# Designing a nanobody against a NifU domain protein

The target is a nitrogen-fixing NifU domain protein from Beijerinckiaceae.

Target sequence: MLNPAEKIVEKAPEEGAAEVVSDAVAAARRQLIAETIESIRPNLQRDKGDCELIDVQGDKVFVKMTGACVGCQLSSMTLNGVQAKLVEATGRMIRVIPVSPNLPKL

Starting nanobody, numbered sequentially along its chain: EVQLVESGGRLVRTGGSLRLSCAASGSISSFGFIGWFRQAPGKEREVVALIFRIGGSIWHADFVKGRFTISRDNAKNTVYLQMNSLKPEDTAVYYCAALGLSSDKEYWGQGTQVTVSS

Predicted starting complex, target first:
């Protein structure tokens, strides 16, 4: 005897056309990204920089880059390094987006 | 193609211990992470513990810290969850799950029921 169980609702939830993971897996993925960034901070700190995770939106990873580099705002080499590690960890084309006063206008 | 099969869930008394196993049909290192999730009746599914591919680092949710330990055996392609000091609030279906390395494909086991009685 099948249990009608209200597994539902009369109306199905909207099918997500968005290719997103479940909420539980999304939380786990944010933890992966956070742990990956923590693993590279010692290297950044040796070059007098640092990187703090601010937010994750899909494949966009927002970070705050800091450093005491005279004449250096945000080295593309440093940003590329962070991006490369995140791509390695996730296997996806991650975009690292610095959050700074000099962000381009949207 | 990739299958995760949990085992080991059963009825135990408060304060007891239990070890869950998750056998994977593919290499565990082909995931970005693999770990344990649980869902109690009427509640949302929540992450319990994870093993990350890079560095093999491990993470546990605060509500299980000090009581549960995730581990793996690469030779057997198996992930474990050692659960100690079990409480009735740990009663749930426990799932092994993983996220594909280069995709948003989720792999879930069928779940194994853990029931903790007083």
């Amino acid at each position: 005897m099948l249990n009608p169980a209200e597994k539902i609702v009369e109306k199905a939830p909207e099918e997500g056309a968005a290719e997103v993971v479940s909420d539980a897996v999304a939380a786990a993925r944010r933890q992966l990204i956070a742990e990956t960034i923590e693993s590279i901070r010692p290297n950044l700190q040796r070059d007098k920089g640092d990187c703090e995770l601010i937010d994750v939106q899909g494949d966009k990873v927002f970070v705050k880059m800091t450093g005491a580099c005279v004449g250096c705002q945000l080295s593309s080499m440093t940003l590329n390094g962070v991006q490369a590690k995140l791509v390695e960890a996730t296997g996806r084309m991650i975009r690292v987006i610095p959050v700074s006063p000099n962000l381009p206008k949207l | 193609e990739v299958q995760l099969v949990e085992s080991g869930g059963r009825l135990v008394r408060t304060g007891g211990s239990l070890r869950l196993s998750c056998a994977a049909s593919g290499s565990i290192s082909s995931f970005g992470f693999i770990g344990w999730f649980r869902q109690a009746p009427g509640k949302e599914r929540e992450v319990v513990a994870l093993i990350f591919r890079i560095g093999g680092s491990i993470w546990h949710a605060d509500f299980v810290k000090g009581r549960f330990t995730i581990s793996r055996d690469n030779a057997k392609n198996t992930v474990y969850l050692q659960m100690n000091s079990l409480k009735p609030e740990d009663t749930a279906v426990y799932y092994c799950a993983a996220l594909g390395l280069s995709s948003d494909k989720e792999y879930w086991g069928q779940g194994t029921q853990v029931t903790v009685s007083s």

Nothing here is measured in a lab: every structure and every outcome comes from a computer model's assessment of the interface.

## CDR2 and the target's helices

Problem: Binder L50, in CDR2, rests against target A28. After L50G, how well does this nanobody bind?

Solution: Probably far less well, so the starting design stays. The model finds no reliable placement for the variant. Glycine has no side chain and likely leaves a hollow that the target's small alanine cannot fill.

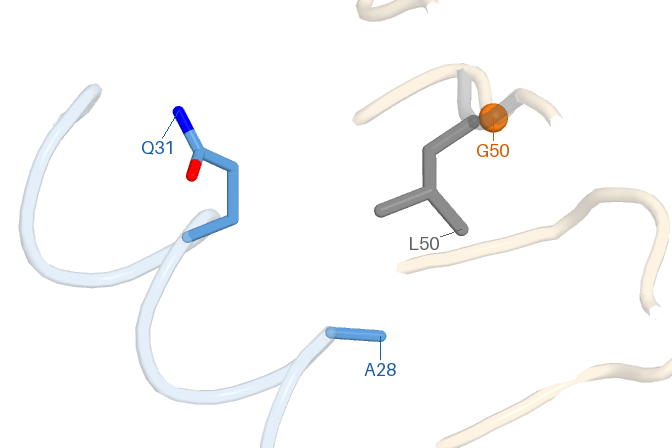
L50G overlaid on the earlier pose near target A28 and Q31, with the old side chain gray, the new residue orange and target residues blue. These views use one predicted model apiece and draw its polar contacts as dashes; the text follows the consensus of the predictions, so the two can differ.

Problem: Binder F52, in CDR2, lies against target L32. Assume F52E is introduced. Is binding predicted to drop?

Solution: Yes, it is predicted to drop steeply, and F52 stays. No convincing complex emerges, plausibly because a charged carboxylate is a poor partner for a hydrophobic leucine.

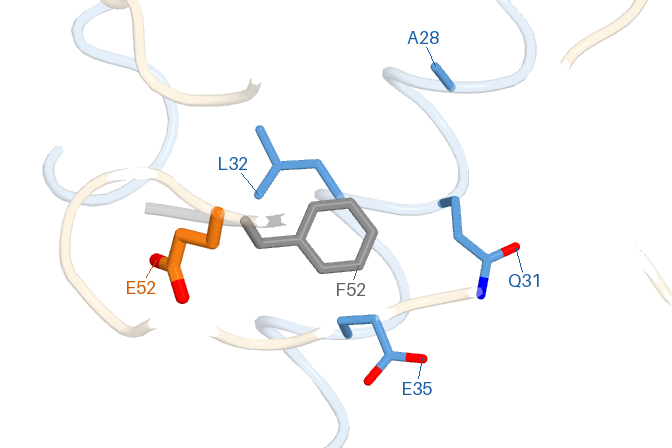
F52E overlaid on the earlier pose, with target A28, Q31, L32 and E35.

Problem: Binder I54, in CDR2, touches target E88 and A89. Is I54V a good or a bad idea for binding?

Solution: A good idea: predicted affinity rises, and I54V is carried forward. Valine touches the same residues, so the contacts do not explain the gain. A similarly branched side chain, one carbon smaller, may simply fit more comfortably.

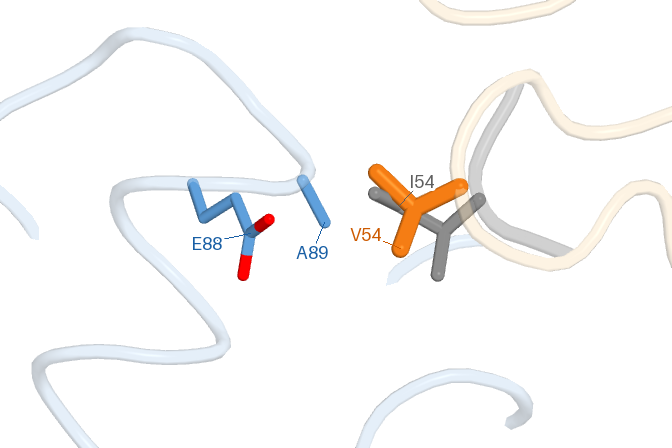
I54V beside target E88 and A89.

Problem: Binder W59, in CDR2, leans on target Q31. Is the W59H variant a stronger binder than the best design so far?

Solution: No, it is predicted to be much weaker and is set aside. Its position on the target is uncertain. Histidine's smaller, more polar ring probably cannot replace the broad face that tryptophan offers the glutamine.

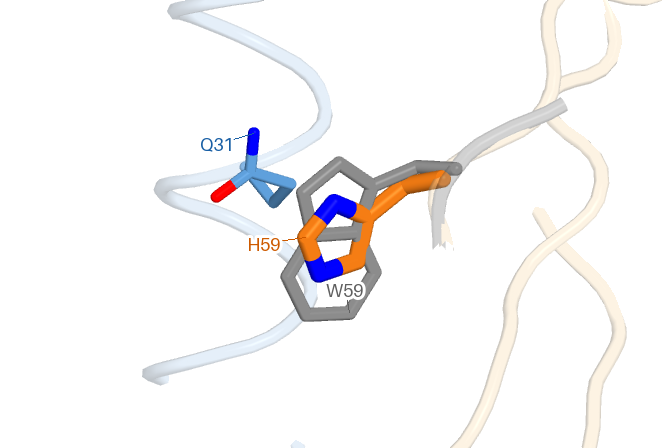
W59H overlaid on the earlier pose, with target Q31.

Problem: In the best design so far, binder F52 touches target Q31, L32 and E35. After F52L, how well does the nanobody bind?

Solution: Probably less well, so phenylalanine remains. Leucine still meets target L32 and E35 but misses Q31. Hydrophobic character alone seems insufficient, and the reach of the flat ring may matter too.

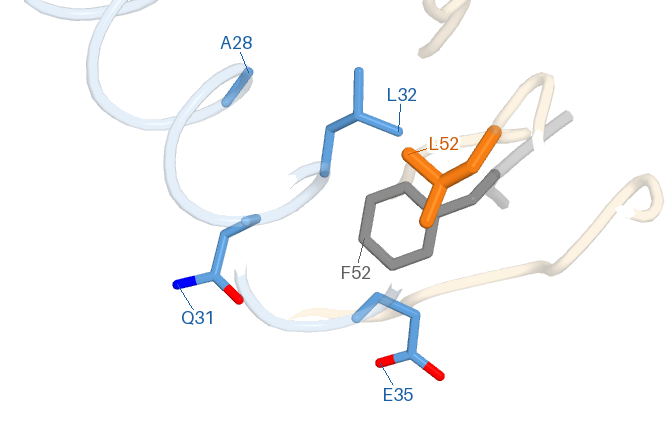
F52L among target A28, Q31, L32 and E35.

## CDR3 and the CDR2 flank

Problem: Binder L99, in CDR3, sits against target V25. Suppose it is changed by L99W. Is binding predicted to fall?

Solution: Yes, it is predicted to fall, and L99 stays. Tryptophan leaves target V25 for R29, L32, T90 and R92. Binder W59 gains a hydrogen bond to target Q31, but binder V54, S102 and D104 lose contacts with target E88, G91 and V21, respectively. The bulky ring probably makes room at its neighbors' expense.

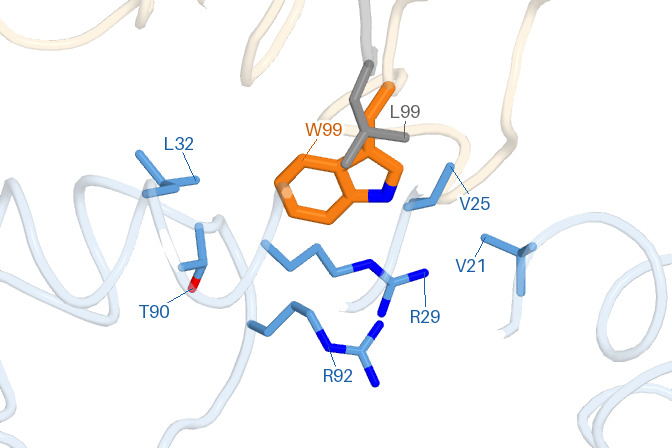
L99W with target V21, V25, R29, L32, T90 and R92.

Problem: Binder S57, in CDR2, has no lasting contact with the target. Is S57N a good or a bad idea?

Solution: Neither, really. Predicted binding holds steady, and serine stays. Asparagine also makes no consistent contact, which probably explains why this exchange of small polar residues matters little.

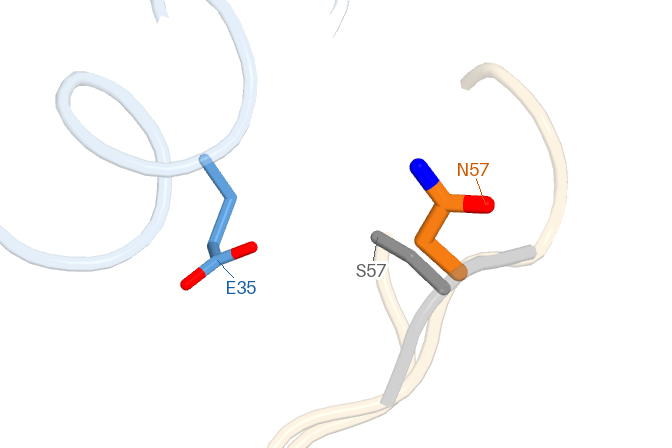
S57N with target E35.

Problem: Binder D104, in CDR3, touches target V21 and forms a salt bridge with target R92. Does D104Y give a stronger binder than the best design so far?

Solution: Yes, it is predicted to be much stronger, and D104Y joins I54V. Tyrosine lies against target E19, V21, R29 and R92 and hydrogen bonds to R29. The salt bridge goes, as does a hydrogen bond from binder S102 to the backbone of target G91. Aromatic rings sit well against arginine side chains, and the wider packing likely outweighs these losses.

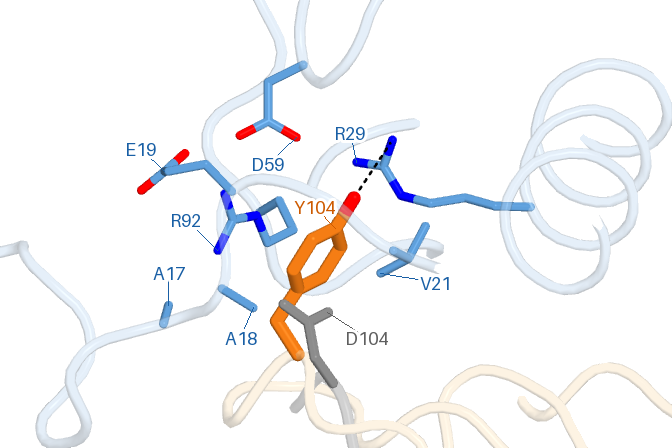
D104Y with nearby target residues, including E19, V21, R29 and R92.

Problem: Binder E106, in CDR3, touches target V21, S22 and V25 and hydrogen bonds to the backbone and side chain of S22. How well does the nanobody bind after E106A?

Solution: Probably far less well, so the change is dropped. Alanine retains only target V25. Binder L50, L99 and Y104 lose touch with target Q31, V25 and E19, respectively, and binder E44 comes near the like-charged target D23. The glutamate's hydrogen bonds may therefore help seat the wider interface.

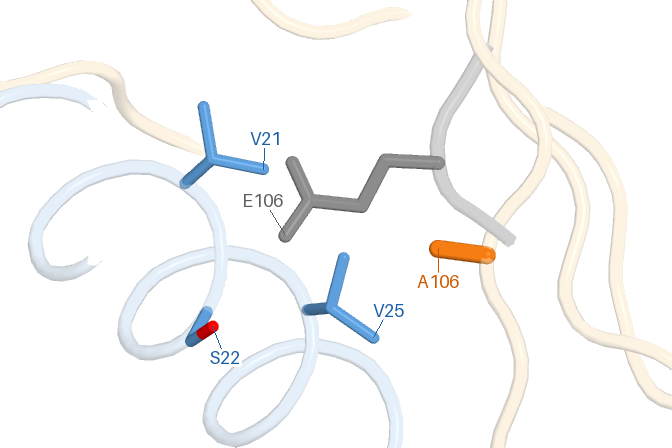
E106A beside target V21, S22 and V25.

## CDR1 and the contact with target S22

Problem: Binder F33, in CDR1, covers target A28 and R29. Assume this round introduces F33I. Is binding expected to drop?

Solution: Yes, a large drop is predicted, and F33 stays. Isoleucine touches target A28, R29 and L32, but the nanobody shifts. Binder V47 and G100 gain contacts with target A24 and R29, while binder R53, L101 and Y104 lose theirs with target E88, G91 and E19. Binder E44 again nears target D23. The flat ring probably sets an orientation that a branched side chain cannot hold.

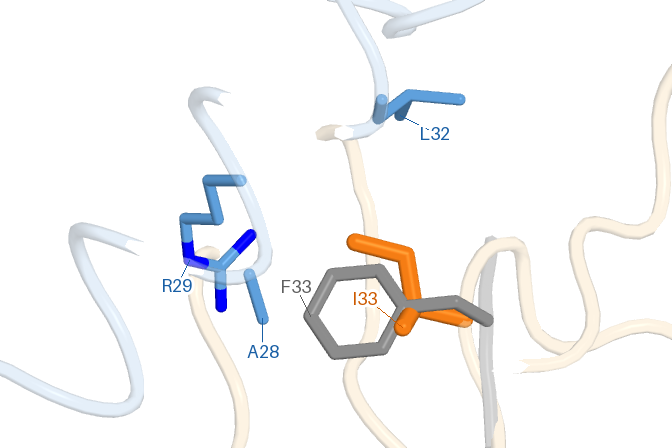
F33I with target A28, R29 and L32, the old binder overlaid on the new pose.

Problem: Binder E106 still hydrogen bonds to target S22 and touches V21 and V25 beside it. Is E106N good or bad for binding?

Solution: Bad: predicted binding falls sharply, and glutamate is kept. The model cannot settle on a bound arrangement. Asparagine can form hydrogen bonds, but like alanine it lacks glutamate's length and charge, either of which may be needed here.

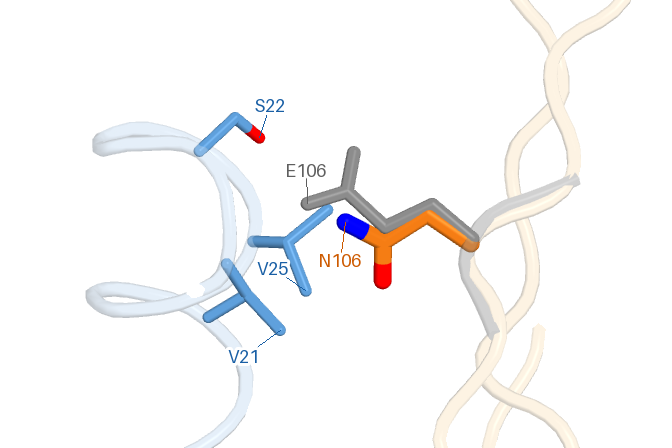
E106N overlaid on the earlier pose, with target V21, S22 and V25.

Problem: Binder G32, in CDR1, only grazes target A89. Is the G32A variant a stronger binder than the best design so far?

Solution: Yes, it is predicted to be stronger, and G32A is kept alongside I54V/D104Y. Alanine brushes target L32 and A89. Target Q31 gains a hydrogen bond with binder W59 and loses contact with binder L50. The added methyl may fill a small gap or stiffen the loop, though such light contacts leave the cause open.

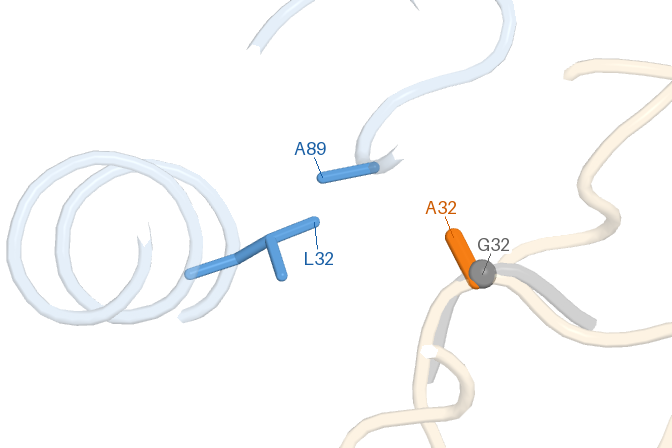
G32A near target L32 and A89.

## Along the target helix and at its edge

Problem: Binder F52 continues to span target Q31, L32 and E35. After F52Y, how well does the nanobody bind?

Solution: Probably less well, so F52 remains. Tyrosine keeps target L32 and E35 but not Q31, which also loses its hydrogen bond with binder W59 and regains contact with binder L50. The added hydroxyl may disturb a close fit. With the glutamate and leucine rounds, this suggests a site suited to a nonpolar ring.

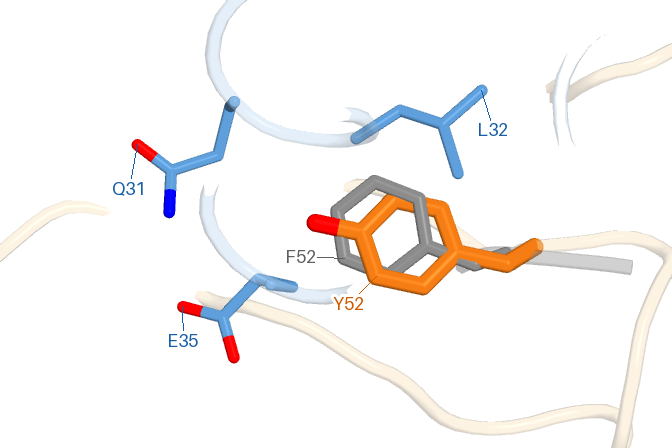
F52Y beside target Q31, L32 and E35.

Problem: Binder L99 still rests on target V25. If L99P is introduced, is binding predicted to drop?

Solution: Yes, it is predicted to drop a long way, and leucine stays. Proline scarcely reaches target V25. Binder A32 gains contact with target T90 as binder L101 loses it, and binder Y104 parts from target E19. The hydrogen bond from binder W59 to target Q31 also goes. Where tryptophan seems too large, proline is probably too short and may distort CDR3.

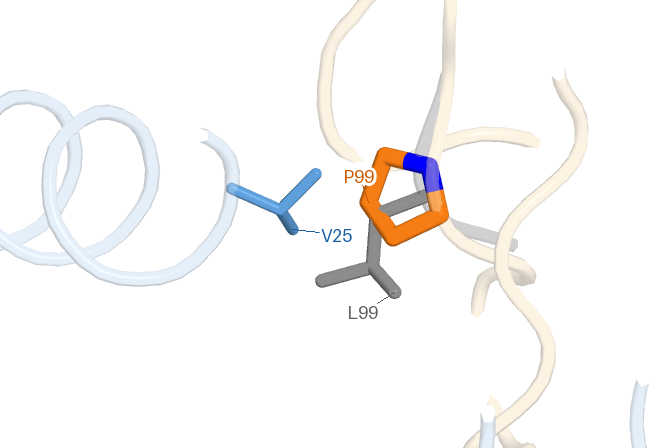
L99P with target V25, the old binder overlaid on the new pose.

Problem: Binder W59 now both leans on target Q31 and hydrogen bonds to it. Is W59N a good or a bad idea?

Solution: A bad idea: computed binding is far weaker, so W59 stays. No dependable pose is found. Asparagine and histidine can both form hydrogen bonds, so their shared result suggests that tryptophan's large surface matters.

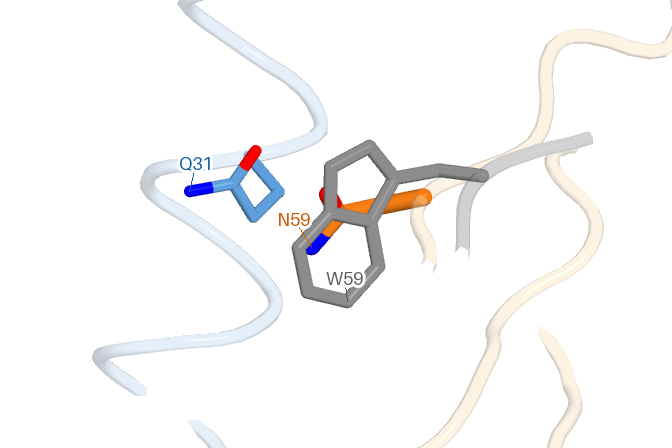
W59N overlaid on the earlier pose, with target Q31.

Problem: Binder S29, in CDR1, makes no consistent target contact. Does S29D bind more strongly than the best design so far?

Solution: No, it is predicted to be about equivalent and is not adopted. Aspartate does not engage the target either, which probably makes its charge tolerable. The hydrogen bond from binder W59 to target Q31 disappears, suggesting that this bond is dispensable.

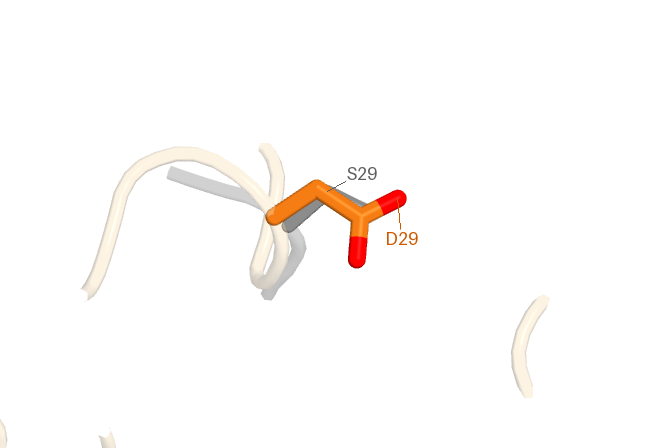
S29D, with no target residue close enough to be drawn.

## The whole interface

The best design overall is G32A/I54V/D104Y. It is predicted to bind far better than the start, and its interface is modelled with confidence.

Final sequence: EVQLVESGGRLVRTGGSLRLSCAASGSISSFAFIGWFRQAPGKEREVVALIFRVGGSIWHADFVKGRFTISRDNAKNTVYLQMNSLKPEDTAVYYCAALGLSSYKEYWGQGTQVTVSS

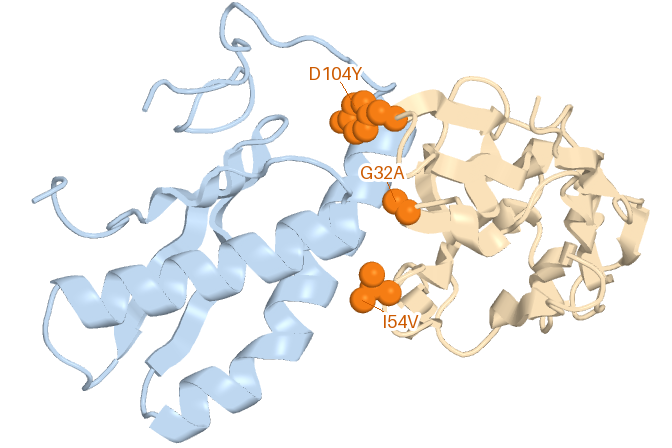
The final complex, with the target pale blue, the binder pale orange and the side chains of G32A/I54V/D104Y as orange spheres.

The predictions favor a close-fitting, largely hydrophobic surface against the target helix from A24 to E35. On the binder, that means phenylalanine at 33 and 52, leucine at 50 and 99, and tryptophan at 59. Binder framework residues F37 and W108 also line this helix, though no round tests them.

By the target's loops, the predictions favor binder E106, a long, charged hydrogen bond acceptor for target S22. They also favor an aromatic Y104 against target R29 and R92, which gives the largest gain. Near target A89, the binder does well with the small nonpolar side chains of A32 and V54. Binder positions 29 and 57 appear indifferent to the polar changes tried.

The predictions argue against shrinking the binder's central hydrophobic residues or making them more polar, placing tryptophan or proline at 99, and replacing E106 with a short, neutral side chain. New contacts appear to be worth little when they come at the cost of the surrounding fit.